# Interface edits in a minibinder against a tRNA-modifying enzyme

The starting design was an 88-residue minibinder whose strands and loops lay against the tRNA-uridine aminocarboxypropyltransferase of Alteromonadaceae. All structures and binding effects described here came from computation rather than experiment.

Target sequence: MRAKCHRCHYPLKTCLCEHIKPVHNQTEVVVLQHSKEAVHAKNTVKLLQLSLQNIHCYTGKVAEDFKSLREALSECDDATVVLYPSPESTELTSTYKLQNCSKIKRLIVIDGSWKQAYGLWKRNPWLDKYPFYRLPDNIDGQYGIRKTQVSNGLSTLEAVAFTLQCIESTDTAPLYQLLDAFKQQWYRFSGN

Starting design: MKVEDLTKKNETLLFVVKLKSGEKRTIFARKKGSDKLRAFDNPEDDSAPPVSSTPVKIEDIESVLGEVNNEEKVNVYKNGKLVEVPLD

Here is the predicted structure of the unmutated complex.
Amino acid sequence: MRAKCHRCHYPLKTCLCEHIKPVHNQTEVVVLQHSKEAVHAKNTVKLLQLSLQNIHCYTGKVAEDFKSLREALSECDDATVVLYPSPESTELTSTYKLQNCSKIKRLIVIDGSWKQAYGLWKRNPWLDKYPFYRLPDNIDGQYGIRKTQVSNGLSTLEAVAFTLQCIESTDTAPLYQLLDAFKQQWYRFSGN
Amino acid sequence: MKVEDLTKKNETLLFVVKLKSGEKRTIFARKKGSDKLRAFDNPEDDSAPPVSSTPVKIEDIESVLGEVNNEEKVNVYKNGKLVEVPLD
């Protein structure tokens, strides 16, 4: 195994540090990460953690696994929302800021395959006390997202970047640039 | 299970259906009186969580293939019986 960069923890040969730019997001991003997803090589939450200044990741499957998060949330009445396309979800658009006076303070996202995300949603009913949002099904051309990317699924990084751009004024372009650099390293060393 | 039953459930459940177009989609079924069926836009991408959904008209659904039980398995109807299988 080649030595890893002390800063980004990728192999030195594929180090991403020159592509990591701080993003000073105001909204706290809370990632509920499925325990099987945490070891996935293509997982983009690590990229978010390297760039977003206000992000926390919790790994688990069931409500008990998220006890520390749930306790922290119960001590605070900050406006919290969940990104998941449940039937009761509201569509989030790029005009959200113009239409709403209340500011979202915390964004909970679910990281994992669609099956893992469904399981997390089903097994964590404590989430149901918060409003749910979903992204539009046709976000082509906005914020660097193309129609083909949507048809293949948005990574967790892309979903968070789009959502932050909808709910606050922070420039998220550096997240997309980091993702592109990450994908470039995969093509270079995977033979794709 | 009949297509018309998708809007008559007592709780929100996730089903795999076949559309008349031939496409397989994973949809939320809704409790009574709602034709607000929605399908995940990327149900089969193993590295991407669902973040969007699309309205689905009940008349566009050909058949119900199964019910999703948990994050790894689906129950499908074979010979009138529910059988647990991996999701395609």

Binder strand residues Leu14, Thr26, Phe28 and Phe40 covered the target's Tyr84–Pro87 loop and its helical aromatics Trp114, Tyr118 and Trp121. From a binder loop, Pro43 and Pro50 also met target Trp114, while Val51 sat among target Leu83, Leu135, Leu154 and Ala159. Each step was compared with the parent sequence, the best design up to that point.

## Step 1: F28L and R38P

With F28L and R38P, predicted binding was far weaker, and no reliable pose emerged. Binder Phe28 had rested against target Tyr84–Pro87 and Trp121, a surface that leucine may cover poorly. Proline removed a positive charge near target Arg134 but, lacking a backbone amide hydrogen, may have disrupted its strand.

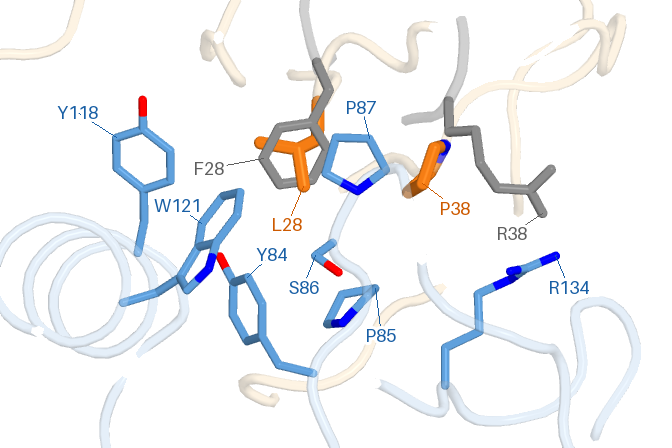
F28L and R38P are shown near target Tyr84–Pro87, Trp121 and Arg134, with old side chains gray, new ones orange and target residues blue. Dashes in these pictures mark polar contacts in a single prediction; only those that persist from model to model count as bonds in the text.

## Step 2: R30K, K31Q and E71P

R30K, K31Q and E71P left predicted affinity about level, and the parent sequence stayed. In a shifted pose, binder Gln31 gained hydrogen bonds to target Ser89, Arg134 and the backbone of Pro85 and Ser86. Binder position 71 exchanged its salt bridge to target Arg123 for simple packing, so gains and losses may have cancelled.

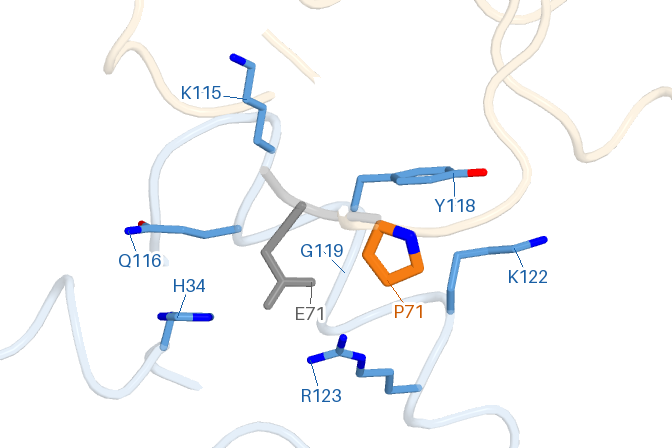
E71P is shown with target His34, Lys122 and Arg123.

## Step 3: L13M, P43R and E71R

The variant carrying L13M, P43R and E71R was inferior by the score. Binder Pro43 had lain against target Trp114 and hydrogen-bonded to it through the backbone, whereas neither Arg43 nor Met13 held a lasting contact. Reversing the charge at binder position 71 also removed the salt bridge to target Arg123. Either loss could have contributed.

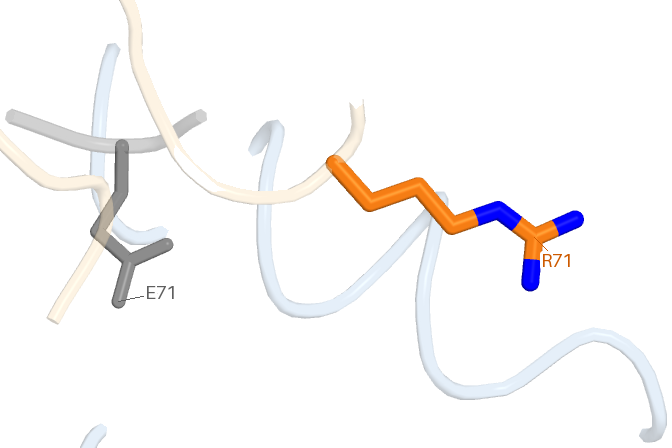
E71R is shown with the old binder overlaid on the new pose and no target residue near enough to draw.

## Step 4: A48F and V51Y

Predicted binding was essentially unchanged by A48F and V51Y, which were not retained. Binder Tyr51 kept valine's backbone hydrogen bond to target Leu135 and added hydrogen bonds to target Thr156 and the Ile110 backbone. Binder Phe48 reached target Leu154 and Ser155. The site apparently had room for aromatic rings, although the added contacts brought no net benefit.

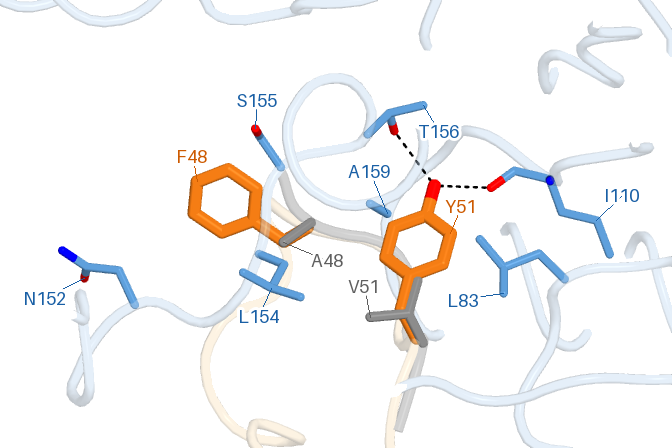
V51Y and A48F are shown among target Leu83, Ile110, Leu154 and Thr156.

## Step 5: T12V and P43F

Predicted affinity fell with T12V and P43F. Binder Val12 remained on target Pro87 and gained contacts with target Trp121 and Lys122, but Phe43 lost proline's hold on target Trp114. That loss, or a change in loop shape, plausibly outweighed the gains.

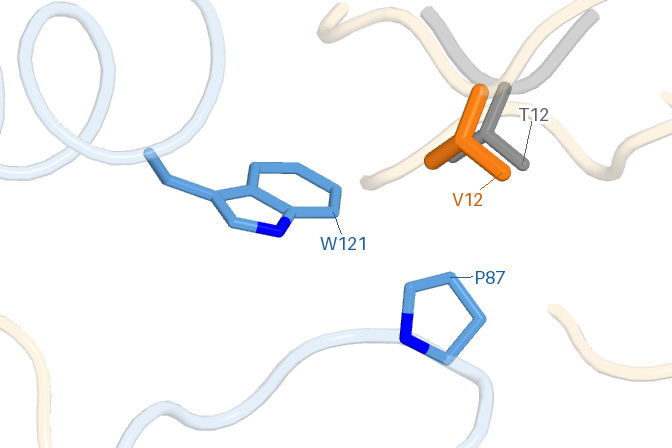
T12V is shown beside target Pro87 and Trp121.

## Step 6: R30P, P43L and T54E

R30P, P43L and T54E gave a design far inferior by the score. Its pose was too uncertain for contacts to explain the result. Removing one loop proline and adding another may have reshaped the binder, and Glu54 placed a negative charge where threonine had been near target Asp137.

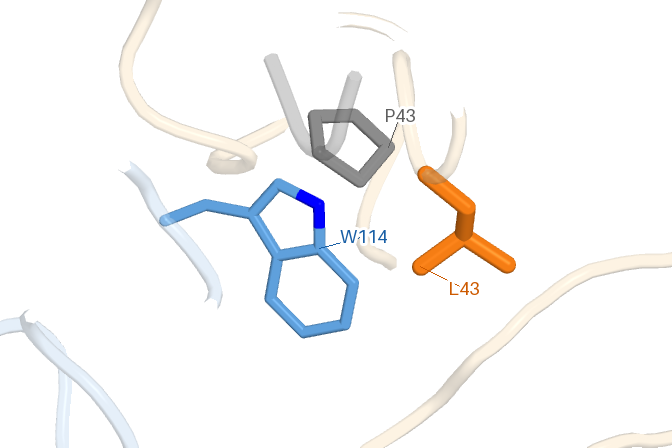
P43L is shown beside target Trp114.

## Step 7: T26L, F40V and D41A

Predicted affinity rose sharply with T26L, F40V and D41A, and all three entered the parent sequence. Binder Leu26 offered target Trp114 a more hydrophobic partner than threonine. Binder Val40 stayed on target Pro85 but no longer reached Trp114, while Ala41 replaced an acid that had no stable target contact. A less crowded, less polar face may have suited the target's indole ring, though no edit was tested alone.

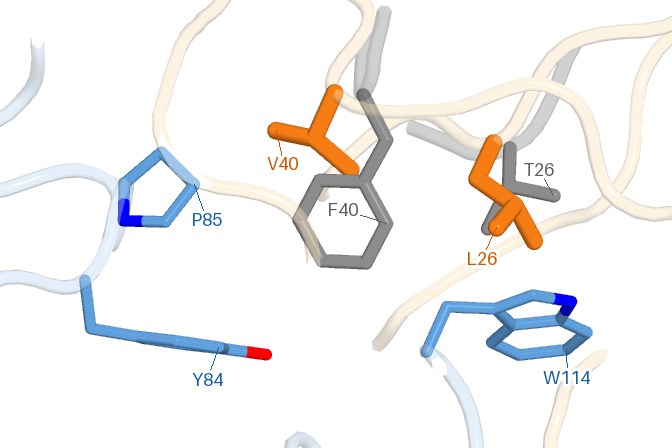
F40V and T26L are shown with target Tyr84, Pro85 and Trp114.

## Step 8: N42Q, S52M and T54R

N42Q, S52M and T54R made predicted binding much weaker and left no dependable pose. In the parent sequence, the Asn42 backbone hydrogen-bonded to target Asn152, while Ser52 touched target Asp137 and Thr54 hydrogen-bonded to it. All three replacements were longer and may not have fitted, even though arginine could in principle pair with aspartate.

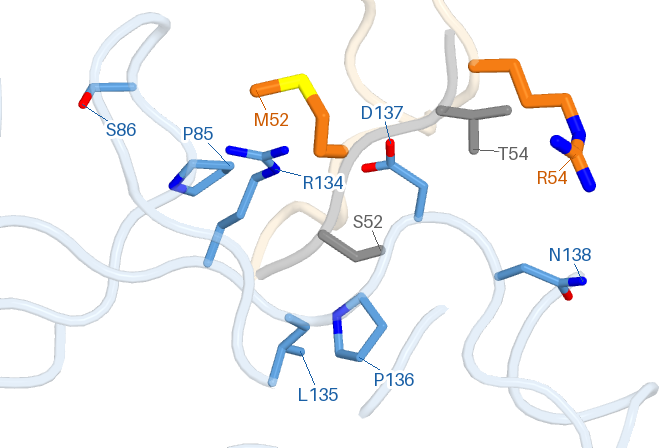
S52M and T54R are shown along target Arg134–Asn138.

## Step 9: R30K and L87I

The design with R30K and L87I was comparable by the score and was not adopted. Binder Ile87 lay against target Trp114 and Lys115 as leucine had, and Lys30 gave up only a glancing contact with target Pro87. Both edits preserved side-chain character, which probably limited their effect.

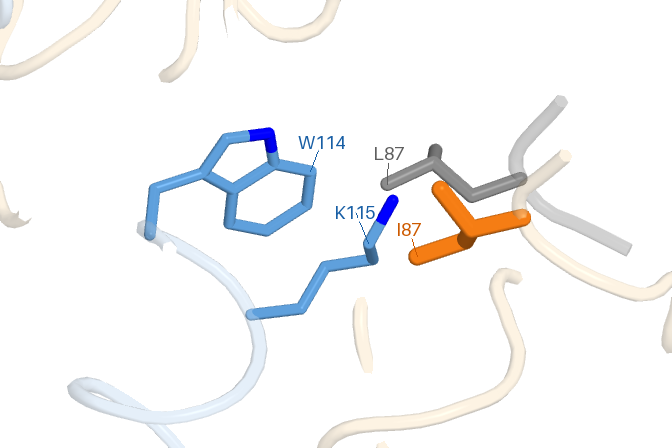
L87I is shown beside target Trp114 and Lys115.

## Step 10: F28A and N42S

Predicted affinity fell steeply with F28A and N42S, and the binder could not be placed reliably. Its Phe28 had spanned target Tyr84, Ser86, Pro87, Tyr118 and Trp121, far more than a methyl group could cover. As in step 1, losing the ring was a likely cause, but N42S may have shared responsibility.

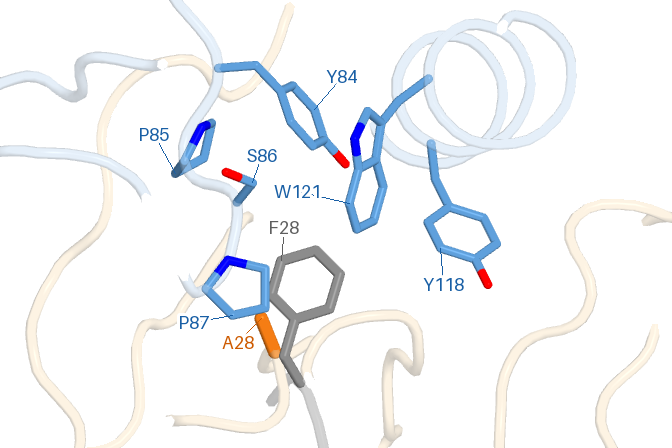
F28A is shown with target Tyr84–Pro87, Tyr118 and Trp121.

## Step 11: L13G and N75P

L13G and N75P produced stronger predicted binding and were carried forward. Neither position made much direct contact: binder Gly13 lost a faint touch on target Tyr118, and Pro75 only grazed target Trp114. Elsewhere, binder Arg30 gained a salt bridge to target Glu88 and a hydrogen bond to the Pro87 backbone, and binder Val74 reached target Trp114, although binder Thr12 and Asp45 lost contacts. The benefit may have arisen indirectly, through backbone shape.

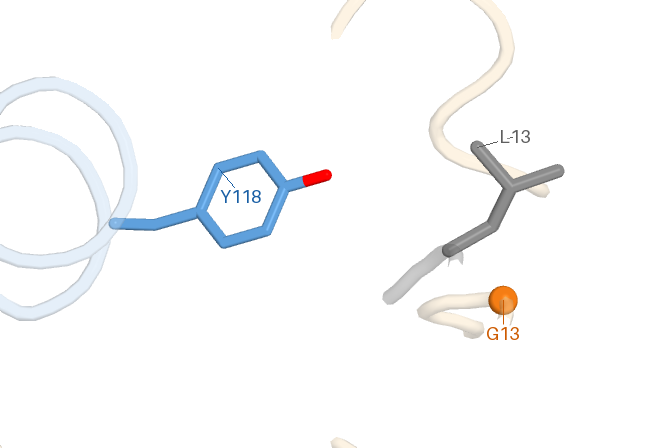
L13G is shown near target Tyr118.

## Step 12: N42S and V51E

The combination of N42S and V51E was far inferior by the score. Binder Val51 had nestled against target Leu135, Leu154 and Ala159, with a backbone hydrogen bond to Leu135. Glu51 made only marginal contacts, probably because burying a charge in this nonpolar site was costly. Binder position 42 had little contact before or after.

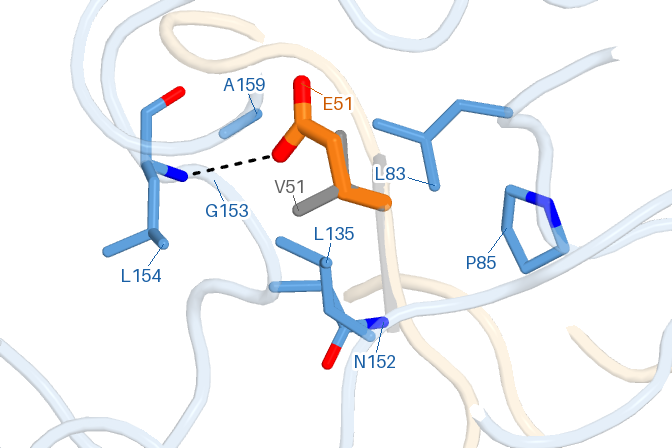
V51E is shown with target Leu83, Leu135, Leu154 and Ala159.

## Step 13: R30T, S53T and V68E

With R30T, S53T and V68E, predicted binding became much weaker. Binder Thr30 lost arginine's bonds to target Pro87 and Glu88. Binder Thr53 settled on target Pro85 as binder Val40 and Pro50 left it, suggesting displacement. A new salt bridge from binder Glu68 to target Lys122 and a hydrogen bond to Tyr118 did not compensate.

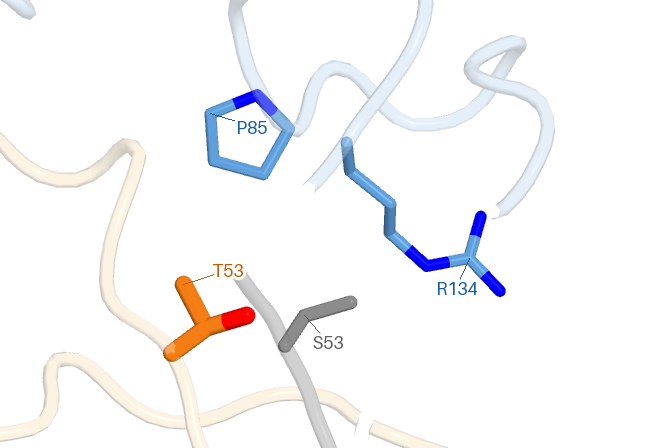
S53T is shown near target Pro85 and Arg134.

## Step 14: R38P, P49A and V85I

R38P, P49A and V85I brought a large fall in predicted affinity. The pose moved, binder Ala49 loosened from target Gly112, and binder Val51 lost its packing and backbone bond to target Leu135. Binder Ile85 kept valine's contact with target Lys115. Strand distortion by Pro38 would fit both this result and step 1, although losing Pro49 could also have mattered.

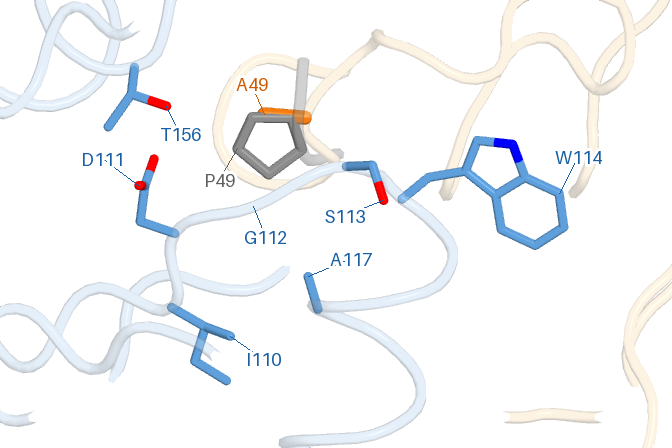
P49A is shown beside target Ile110–Trp114.

## Step 15: L14I and P43L

L14I and P43L yielded a variant inferior by the score. Binder Ile14 added target Trp121 to its Tyr118 contact, and Leu43 met target Trp114 more fully than proline did in this parent sequence, so local packing did not explain the decline. The cost may have lain elsewhere, since binder Arg30 and Glu71 lost their salt bridges to target Glu88 and Arg123.

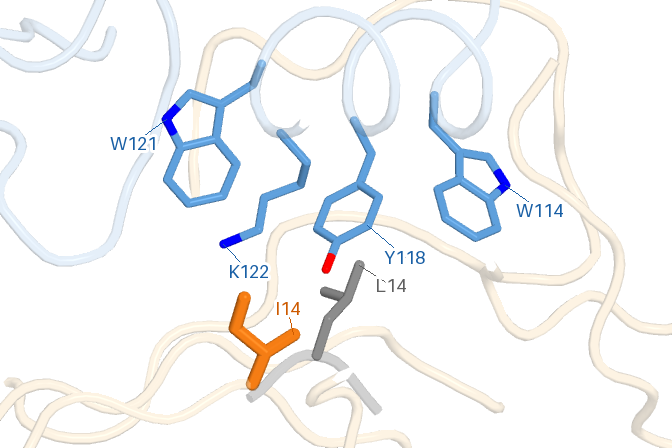
L14I is shown with target Trp114, Tyr118 and Trp121.

## Step 16: L26E, R30P and S47G

Predicted binding was far weaker with L26E, R30P and S47G. Binder Glu26 still lay on target Trp114, but a carboxylate presumably suited the ring less well than leucine. Binder Pro30 touched target Pro87 without arginine's hydrogen bond or its salt bridge to target Glu88, and Gly47 may have loosened its loop. The binder also shifted on the target.

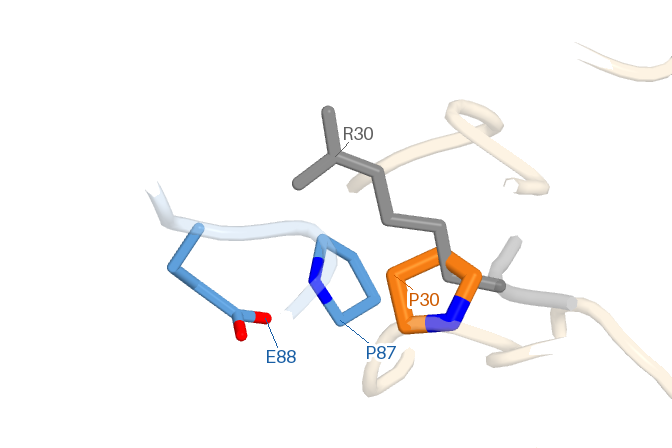
R30P is shown beside target Pro87 and Glu88.

## The design with L13G, T26L, F40V, D41A and N75P

The best design combined the edits of steps 7 and 11. It was far superior to the start by the score, and its interface was predicted with confidence.

Final design: MKVEDLTKKNETGLFVVKLKSGEKRLIFARKKGSDKLRAVANPEDDSAPPVSSTPVKIEDIESVLGEVNNEEKVPVYKNGKLVEVPLD

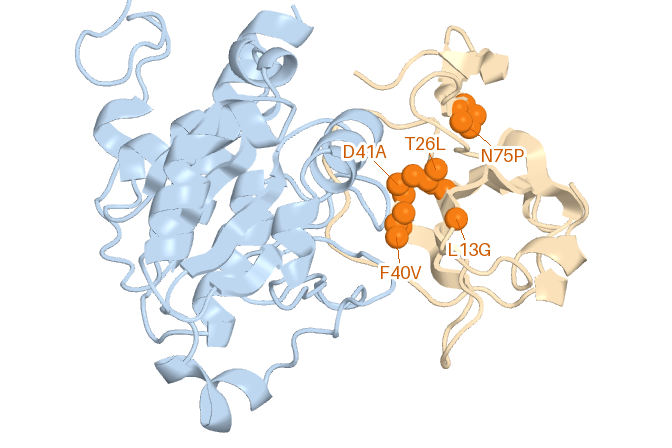
The final complex is shown with the target pale blue, the binder pale orange and side chains that differ from the start as orange spheres.

The predictions favored a hydrophobic binder face over the target's Tyr84–Pro87 loop and aromatic helix: phenylalanine at position 28, leucine at 26 against target Trp114, and compact nonpolar residues at 40 and 41. Binder position 51 suited an uncharged side chain, valine or tyrosine, with its backbone bonded to target Leu135. Around this core, the favored design paired binder Arg30 with target Glu88 and binder Glu71 with target Arg123, and carried Gly13 and Pro75, probably for shape.

The predictions disfavored acids at binder positions 26 and 51, smaller residues at 28, proline at 30 or 38, and long side chains at 52 and 54. Every variant that replaced binder Asn42 or Pro43 was also inferior by the score. Because edits always came in groups, each of these preferences remained an inference.